The starting design is a nanobody (VHH) of 126 residues, modelled against a DUF1273 family protein from Bacteroidales. It sits mainly on the target's C-terminal end, with CDR2 lying across a helix and CDR3 running alongside the strand that follows.

The target sequence is: MEQRKFSRAATAAFTGHRFVDASLREHVKKRLTRAVLDAYGNGIRNFISGFAIGFDMMAAEVVVSLKQIYPDIILTAAVPFKGQAARFGFYDRKRYDRLLEVADEVIVLSERYYPRCFLDRDEFMVNNSSLLIGYYDGREKGGTFYTIRKAMAQNIPIVNVF

The starting binder is: EVQLQASGGGLVQAGGSLRLSCAASGRTSDIYLLAWFRQAPGKEREFVTAILWNSDLTSYTDSVKGRFTISRDNAKNTVYLEMNSLKPEDTAVYYCATPSPDRNLISYEAEKYDYWGQGTQVTVSS

Backbone model:
């Protein structure tokens, strides 16, 4: 984390559930695109995704699409450990690999899996951002809840696209 | 439309306590978050605390952490602010507010809030 190209003030992070209902996917994508554009209009340039299956990869893909219009947008991957995608299904592994190829920065937080690696990745993302863009249904459990709680404790604004 | 009614202000000595209430009426199903802001004389409104309407998640500005507690009673559509260990610096008009039903989960800027209650004066004497 020593060679950063972005300030915390210009950085937003994504957090969201691993499941996005297929019937709502286009609605969520539209709201997410608007949220990224609004953040860009307010000075955000760096967008951090955890590259998990579900919302994280959808958000990364939206950022990649918007980079075609706004070339100063930066996509940063915050990977909890080397080999995060080793147990993804074929389709999700291909998406993950393509997104990593086009990401401007890839931060690998650990060489190996350990029990807290996903939560520590989430804390890293919160500690390095000034805005959270989330897909959160309000339930008080799971990684998304943890990340939302950490952001609120630090008075980081949160946009919910759920 | 959502209507908000703040109450419970008053005069108290330093070190004392007060409890503010914010009652919501109208389209309360549109409320996702309720926040307290305050405005001291000659200053802009500043964020104090907020609570999510359907969870126990809260946020506090640093100067009130450990002294103020926000809570809600959804059956009464009411949010409470318990203010303890009050200081003269807490003297202000306190407002409750909520954003319109849109994409914001929480914001710390007053201009992001569309519905405001009338203020209630809190005065802390030394």
């Amino acid at each position: 984390m020593e060679q950063r190209k972005f300030s915390r003030a210009a950085t937003a992070a994504f957090t969201g559930h691993r499941f996005v209902d297929a019937s709502l996917r286009e609605h969520v994508k539209k709201r997410l695109t608007r949220a990224v554009l609004d953040a860009y209009g307010n000075g955000i340039r760096n967008f951090i995704s955890g590259f998990a299956i579900g919302f994280d990869m959808m958000a990364a893909e939206v950022v990649v699409s918007l980079k075609q219009i706004y070339p100063d947008i930066i996509l940063t991957a915050a990977v909890p450990f080397k080999g995060q995608a080793a147990r993804f299904g074929f389709y999700d592994r291909k998406r993950y690999d393509r997104l990593l190829e086009v990401a401007d920065e890839v931060i690998v937080l650990s060489e190996r899996y350990y029990p807290r690696c996903f939560l520590d990745r989430d804390e890293f993302m919160v500690n390095n951002s000034s805005l959270l863009i989330g897909y959160y249904d309000g339930r008080e459990k799971g990684g998304t809840f943890y990340t939302i709680r950490k952001a609120m404790a630090q008075n980081i604004p949160i946009v919910n696209v759920f | 439309e959502v209507q908000l009614q703040a109450s419970g202000g008053g005069l108290v000595q330093a070190g004392g306590s007060l409890r503010l209430s914010c009652a919501a009426s109208g389209r309360t199903s549109d409320i996702y978050l309720l926040a307290w802001f305050r405005q001291a004389p000659g200053k802009e409104r500043e964020f104090v605390t907020a609570i999510l309407w359907n969870s126990d998640l809260t946020s506090y500005t640093d100067s009130v952490k450990g002294r103020f507690t926000i809570s809600r009673d959804n059956a009464k559509n009411t949010v409470y602010l318990e203010m303890n260990s009050l200081k003269p610096e807490d003297t202000a008009v306190y407002y409750c507010a909520t954003p319109s039903p849109d994409r914001n989960l929480i914001s710390y800027e007053a201009e992001k809030y569309d519905y405001w209650g009338q203020g209630t004066q809190v005065t802390v004497s030394s």

Residues are numbered sequentially along each chain, not by an antibody scheme. All structures and binding effects here are predictions drawn from computer-generated interfaces, and none is measured.

On the CDR2 side, binder Leu57 rests against the target helix at Phe145, Ile148, Arg149 and Met152. Binder Leu52 and Ser59 also meet Met152, while binder Ser55 and Asp56 lie by target Glu140. In CDR3, Arg103, Leu105 and Ile106 make main-chain hydrogen bonds to the target strand at Ile158 and Asn160, and Tyr108 covers the loop between helix and strand. Each mutant is compared with the parent, meaning the best design so far.

With p.Leu57Gln, predicted affinity for the target decreases. Leucine contacts target Phe145, Ile148, Arg149 and Met152, whereas glutamine keeps only Phe145 and Arg149. A polar amide is probably a poorer partner for the hydrophobic Ile148 and Met152, and a new hydrogen bond from binder Tyr108 to the backbone of target Ile156 does not make up the loss.

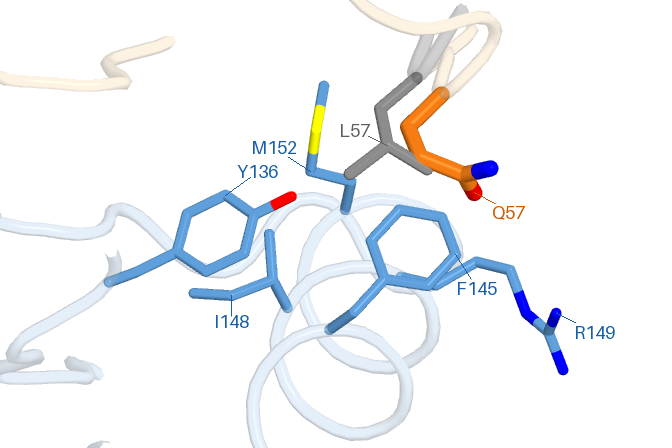
The p.Leu57Gln site, with the old side chain in gray, the new one in orange, and target residues including Phe145, Ile148, Arg149 and Met152 in blue. Throughout, dashed lines are the polar contacts of just the one model drawn; the discussion ignores those that don't recur across predictions.

Next is p.Arg103Ser/p.Asn104Phe/p.Ser107Pro/p.Tyr108Val; relative to the parent, predicted binding deteriorates sharply. In the parent, Arg103 forms a salt bridge with target Asp38 and Tyr108 lies on target Asn155, Ile156 and Pro157, while Asn104 and Ser107 only graze the target. The mutant cannot be placed reliably, so its contacts are unknown, and this result cannot divide the blame among the four mutations.

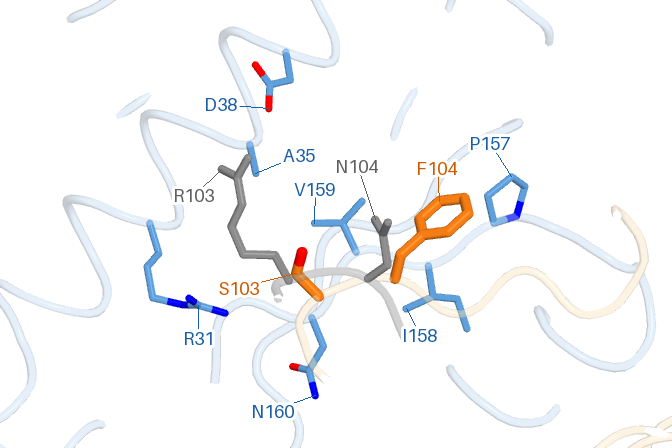
The p.Arg103Ser and p.Asn104Phe sites, with target Arg31, Asp38 and Pro157 through Asn160.

Putting p.Tyr108Gln on the binder sends computed binding far below the parent's. The tyrosine ring offers a broad, flat surface to the target loop from Asn155 to Pro157, and aromatic rings often pair well with proline. Glutamine is narrower and more flexible, which may explain the loss, although the model yields no dependable complex to inspect.

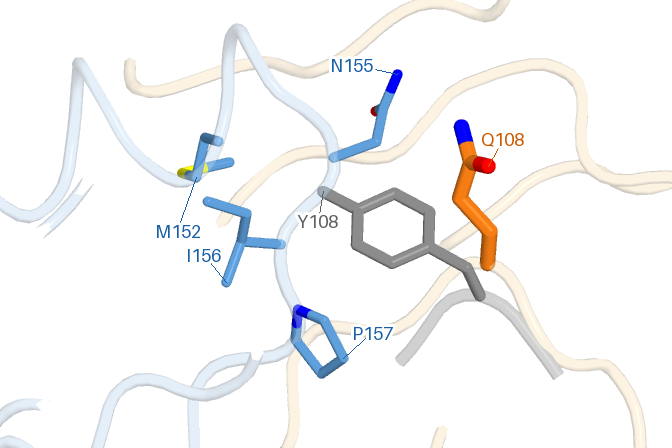
The p.Tyr108Gln site beside target Met152, Asn155, Ile156 and Pro157.

Modelling p.Ser59Tyr suggests much poorer binding to the target. The small binder serine sits against target Met152 and hydrogen bonds both to that residue's backbone and to target Asn155. The mutant's position is uncertain, but tyrosine carries its hydroxyl much farther from the main chain, so it plausibly breaks these bonds and crowds the end of the helix.

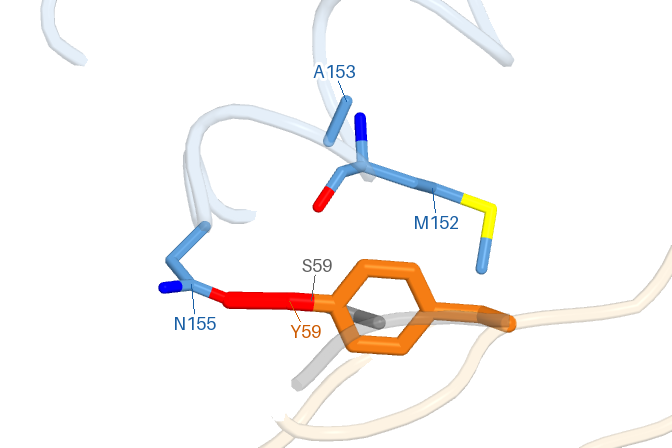
The p.Ser59Tyr site with target Met152, Ala153 and Asn155.

The p.Tyr108His mutant is predicted to engage the target far less strongly than the parent does. Histidine keeps an aromatic ring at the position facing target Asn155 to Pro157, yet no convincing bound arrangement emerges. Aromatic character alone therefore seems insufficient, perhaps because this ring is smaller and more polar than tyrosine's.

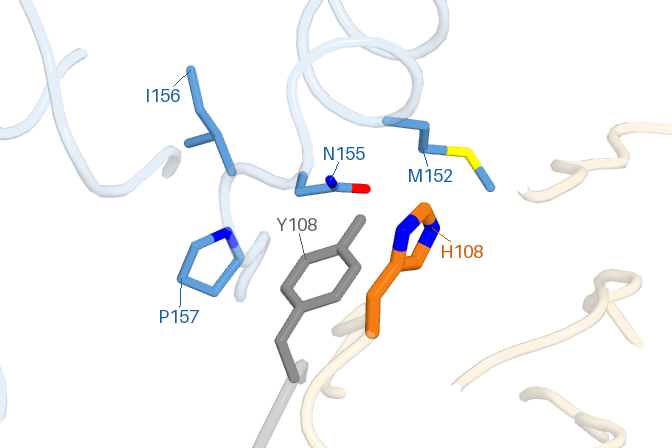
The p.Tyr108His site with target Met152 and the Asn155 to Pro157 loop.

In the event of p.Tyr108Arg, affinity is expected to fall steeply. Arginine has ample length and a planar tip, but it puts a charge on a flexible chain where tyrosine lays a rigid ring on the target loop. Size alone apparently does not serve either, though the mutant's own contacts cannot be assigned.

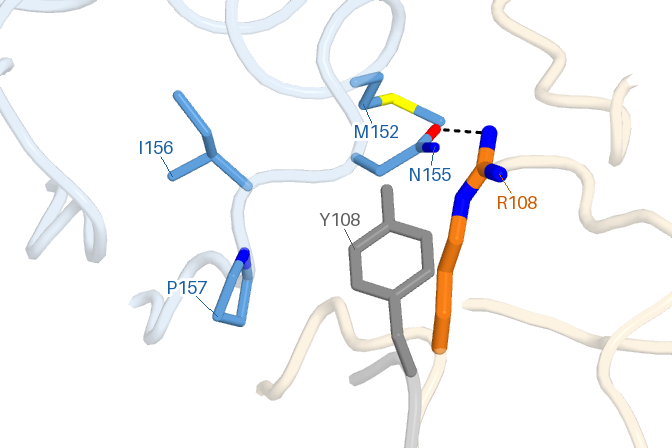
The p.Tyr108Arg site with target Met152, Asn155, Ile156 and Pro157.

Next is p.Ile106Leu; relative to the parent, predicted binding is essentially unchanged. Both isomers touch target Met152 and Ile158 and keep the main-chain hydrogen bond to Ile158. Added contacts, from binder Tyr32 to target Asn160 and from binder Leu105 to target Val159, bring no clear benefit. The site seems to tolerate a different aliphatic shape, and the parent keeps isoleucine.

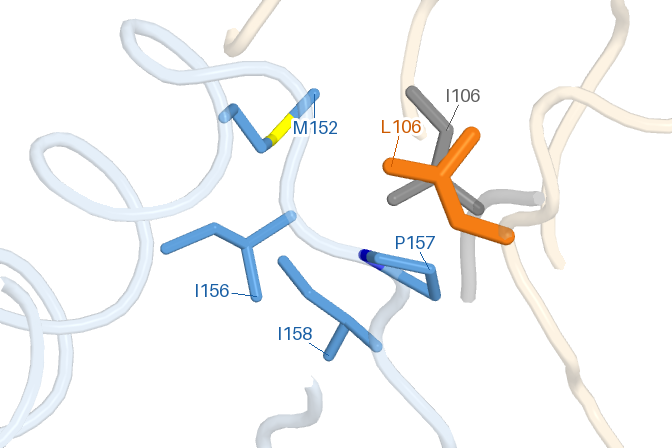
The p.Ile106Leu site with target Met152 and Ile156 through Ile158.

With p.Ser107Ile on the binder, computed binding is far down against the parent. Serine only brushes target Pro157, so lost contacts do not explain the result, and the mutant has no trustworthy placement. A bulky, branched side chain might disturb the CDR3 backbone between Ile106 and Tyr108, but that is conjecture.

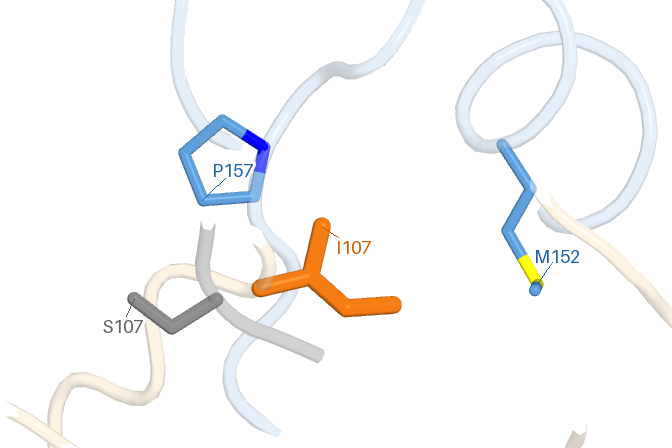
The p.Ser107Ile mutant laid onto the parent's pose, with target Met152 and Pro157.

Modelling p.Tyr108Asn points to much weaker binding. The short amide is unlikely to cover target Asn155, Ile156 and Pro157 as the ring does, and the model does not settle on a bound structure. The starting design is still the parent.

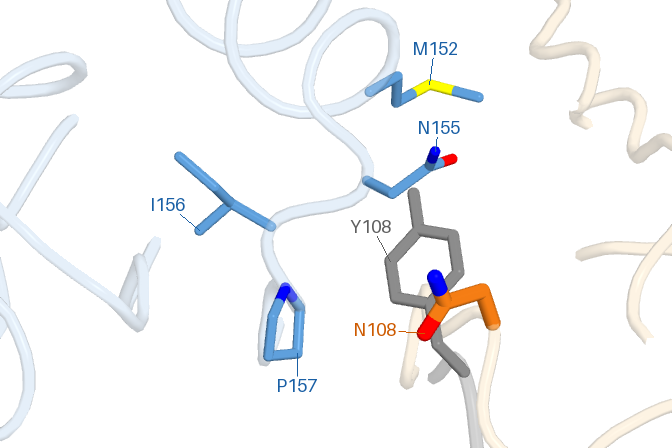
The p.Tyr108Asn site with target Met152 and Asn155 through Pro157.

The p.Ile106Val mutant is predicted to engage the target more strongly than the parent does. Valine, one carbon smaller, keeps the packing and main-chain hydrogen bond with target Ile158 but gives up target Met152 in this model. Elsewhere, binder Tyr32 now touches and hydrogen bonds to target Asn160, and binder Leu57 reaches target Tyr136. The smaller side chain may let the binder seat itself better, which would fit the lack of gain from leucine, a residue as large as isoleucine. This mutant becomes the parent.

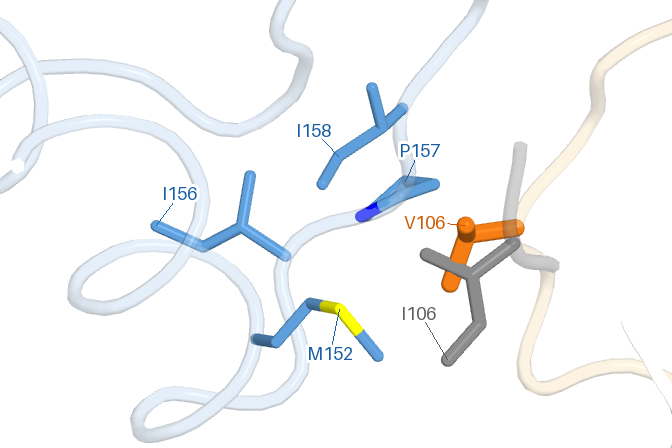
The p.Ile106Val site with target Met152, Ile156, Pro157 and Ile158.

When p.Tyr108Asn is made in this new parent, predicted affinity decreases greatly. Here the contacts can be compared directly. Tyrosine lies along target Asn155, Ile156 and Pro157 and hydrogen bonds to the Ile156 backbone, while asparagine scarcely reaches Asn155. This supports the inference that a short side chain leaves the loop uncovered.

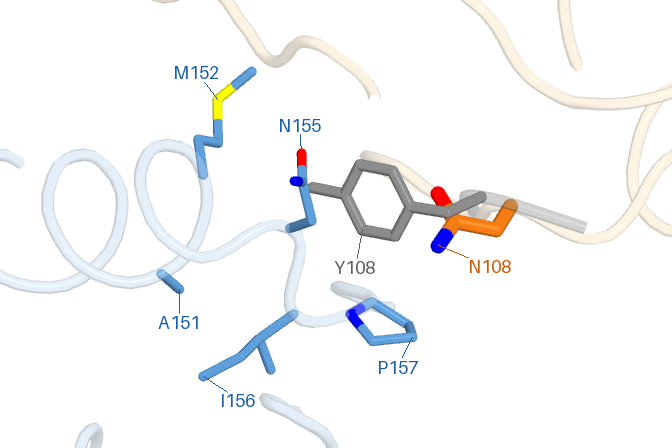
The p.Tyr108Asn site with target Ala151, Met152 and Asn155 through Pro157.

Next is p.Tyr108Thr; relative to the parent, modelled binding deteriorates severely. Threonine holds on to target Asn155 but loses Ile156 and Pro157. The effect also spreads to CDR2, where Ser59 loses its hydrogen bonds to target Met152 and Asn155, and Leu57 leaves target Tyr136. The tyrosine may thus help position the rest of the binder.

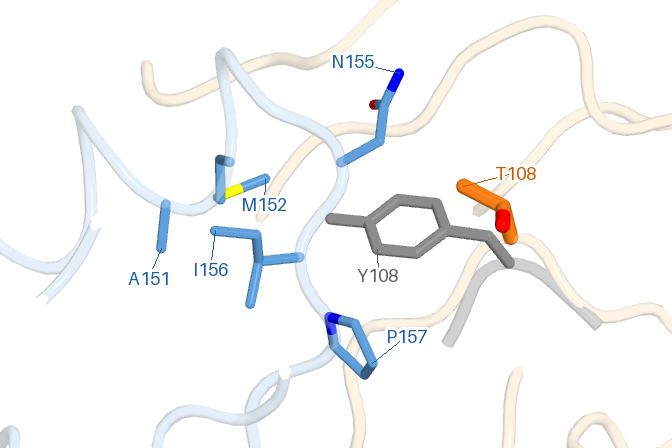
The p.Tyr108Thr site with target Ala151, Met152, Asn155, Ile156 and Pro157.

Putting p.Leu105Ala on the binder brings predicted binding down from the parent's level. In this parent, leucine makes only glancing contact with target Ile158 and Val159, and alanine does the same, so the local contacts explain little. Binder Leu57 does lose target Tyr136, which hints that Leu105 supports the binding geometry indirectly.

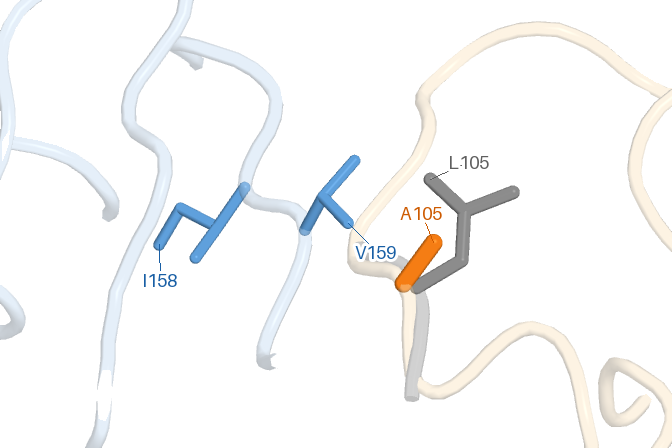
The p.Leu105Ala site beside target Ile158 and Val159.

Modelling p.Asn54Phe suggests roughly unchanged binding to the target. Asparagine and phenylalanine alike just skim target Gly138. A large hydrophobic ring generally helps when it has a surface to bury itself against, and at this edge of CDR2 it appears to find none. The mutation is not kept.

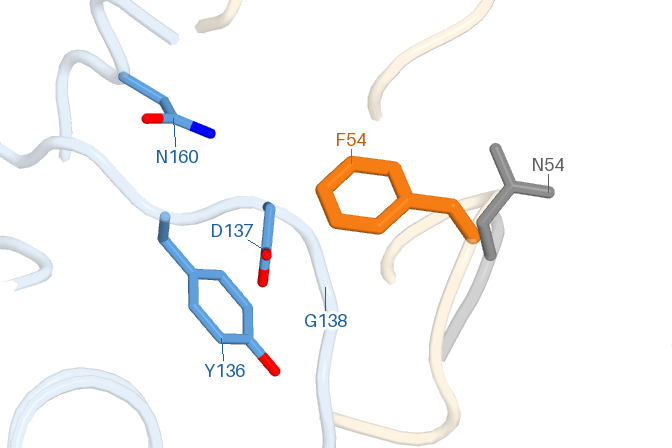
The p.Asn54Phe site with target Tyr136, Asp137, Gly138 and Asn160.

The p.Ser55Gln mutant is expected to hold the target more tightly than the parent does. Serine contacts only target Glu140, whereas glutamine extends along the same loop to Tyr136 and Gly138 as well. A longer polar side chain seems well suited to this loop, enough to outweigh the contact that binder Leu57 loses with target Ile148. The parent now carries both Gln55 and Val106.

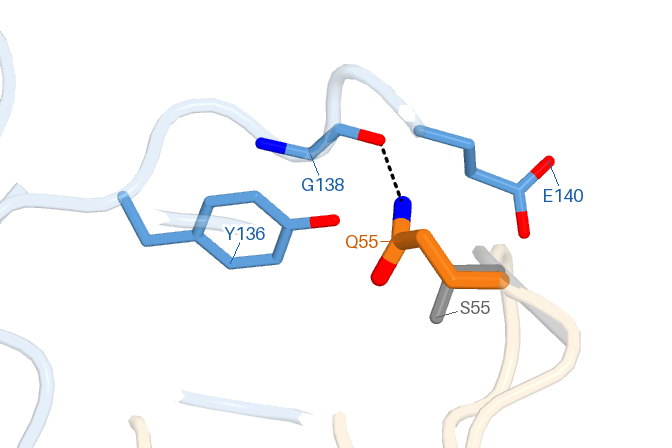
The p.Ser55Gln site with target Tyr136, Gly138 and Glu140.

With p.Asn104Gly, computed affinity drops a long way. In the current parent, Asn104 makes a main-chain hydrogen bond with target Asn160 and also packs against it. Glycine keeps the bond but not the packing. Binder Tyr32 loses its hydrogen bond to Asn160 and binder Leu57 loses target Tyr136, although binder Asp56 is no longer close to the like charge of target Glu140. Removing the side chain may loosen this stretch of CDR3, at least within the parent's loop sequence.

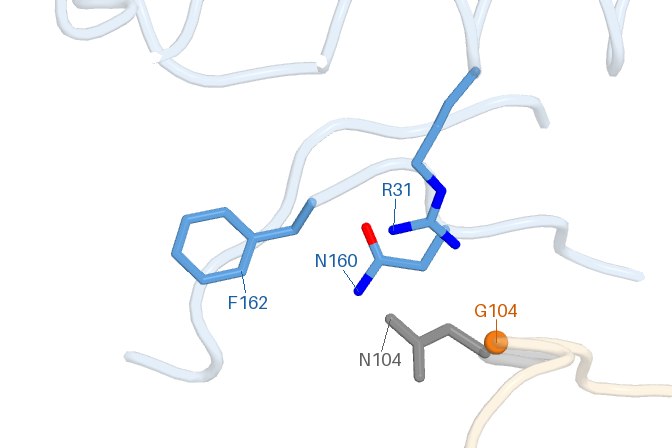
The p.Asn104Gly site with target Arg31, Asn160 and Phe162.

Next is p.Asp56Thr; relative to the parent, predicted binding stays about level. Locally the exchange looks helpful: threonine removes a negative charge beside target Glu140, retains the backbone hydrogen bond to it, and adds packing and further hydrogen bonding. Binder Leu105 also gains target Val159. These gains may be cancelled by losses elsewhere, namely the bond from binder Tyr32 to target Asn160, the contact of binder Leu57 with target Tyr136, and one that Val106 makes with target Met152 in this parent. The parent stays as it is.

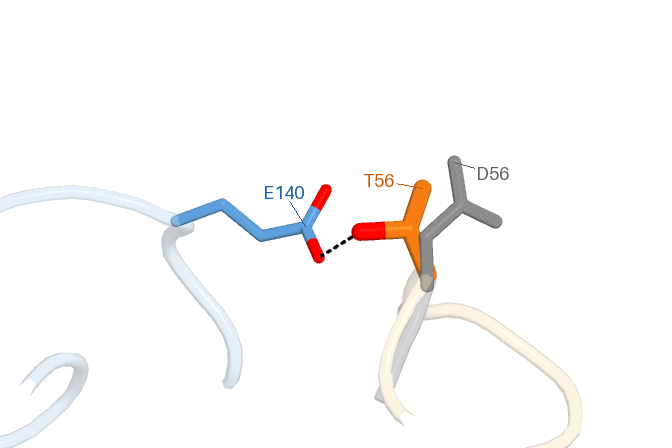
The p.Asp56Thr site beside target Glu140.

With p.Asp56Thr/p.Pro99Ile/p.Pro101Ala/p.Asn104Gly on the binder, predicted binding is up against the parent. Thr56 again trades charge repulsion for packing and hydrogen bonding with target Glu140, Gly104 keeps only the main-chain bond to target Asn160, and binder Leu57 regains target Ile148. Binder positions 99 and 101 have no persistent contact with the target before or after, so contacts alone do not account for the gain.

Notice that, in the same parent, p.Asp56Thr alone is neutral and p.Asn104Gly alone is strongly unfavorable. Proline restricts the backbone, and replacing two prolines may let CDR3 adopt a shape that accommodates glycine. The proline mutations are never tested separately, however, so the credit belongs to the combination, and all four mutations are carried forward.

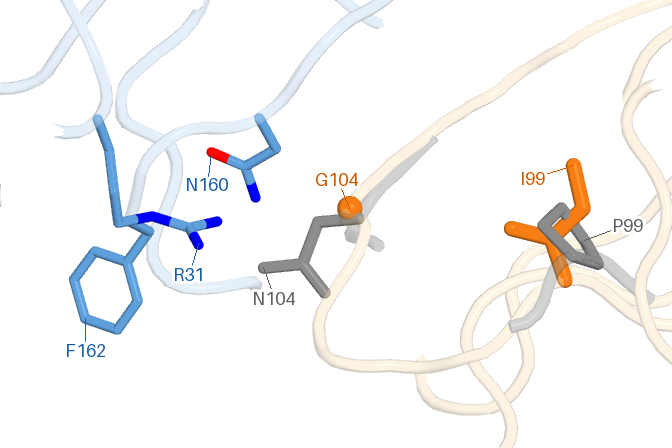
The p.Pro99Ile and p.Asn104Gly sites, with target Arg31, Asn160 and Phe162.

This last mutant is the best design overall, and it is predicted to bind far better than the starting design. It differs from the start by p.Ser55Gln/p.Asp56Thr/p.Pro99Ile/p.Pro101Ala/p.Asn104Gly/p.Ile106Val, and its interface is modelled with confidence.

The final sequence is: EVQLQASGGGLVQAGGSLRLSCAASGRTSDIYLLAWFRQAPGKEREFVTAILWNQTLTSYTDSVKGRFTISRDNAKNTVYLEMNSLKPEDTAVYYCATISADRGLVSYEAEKYDYWGQGTQVTVSS

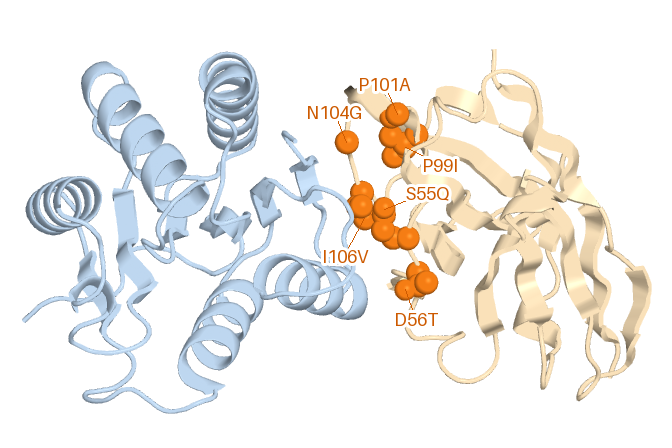
The whole final complex, with the target in pale blue, the binder in pale orange, and the side chains that differ from the start as orange spheres.

Against this target, the predictions favor a binder that covers the helix with hydrophobic side chains and pairs its backbone with the neighboring strand. Binder Leu57 spans target Tyr136, Phe145, Ile148, Arg149 and Met152, with Leu52 assisting at Met152. A compact aliphatic residue at binder position 106, valine being the best tried, meets target Met152 and Ile158, while the backbones of positions 104 and 106 bond to target Asn160 and Ile158. Position 108 calls for tyrosine, which covers target Asn155 to Pro157 and bonds to the Ile156 backbone. Around this core, neutral polar side chains do well: a small serine at 59, a glutamine at 55 that reaches the backbone of target Gly138, and, within the final combination, a threonine at 56 against target Glu140.

The predictions disfavor every tested replacement of binder Tyr108, bulky residues at 59 or 107, a polar amide at 57, and trimming Leu105 to alanine. Glycine at 104 is favored only together with the mutations at 56, 99 and 101, so it is best avoided without them.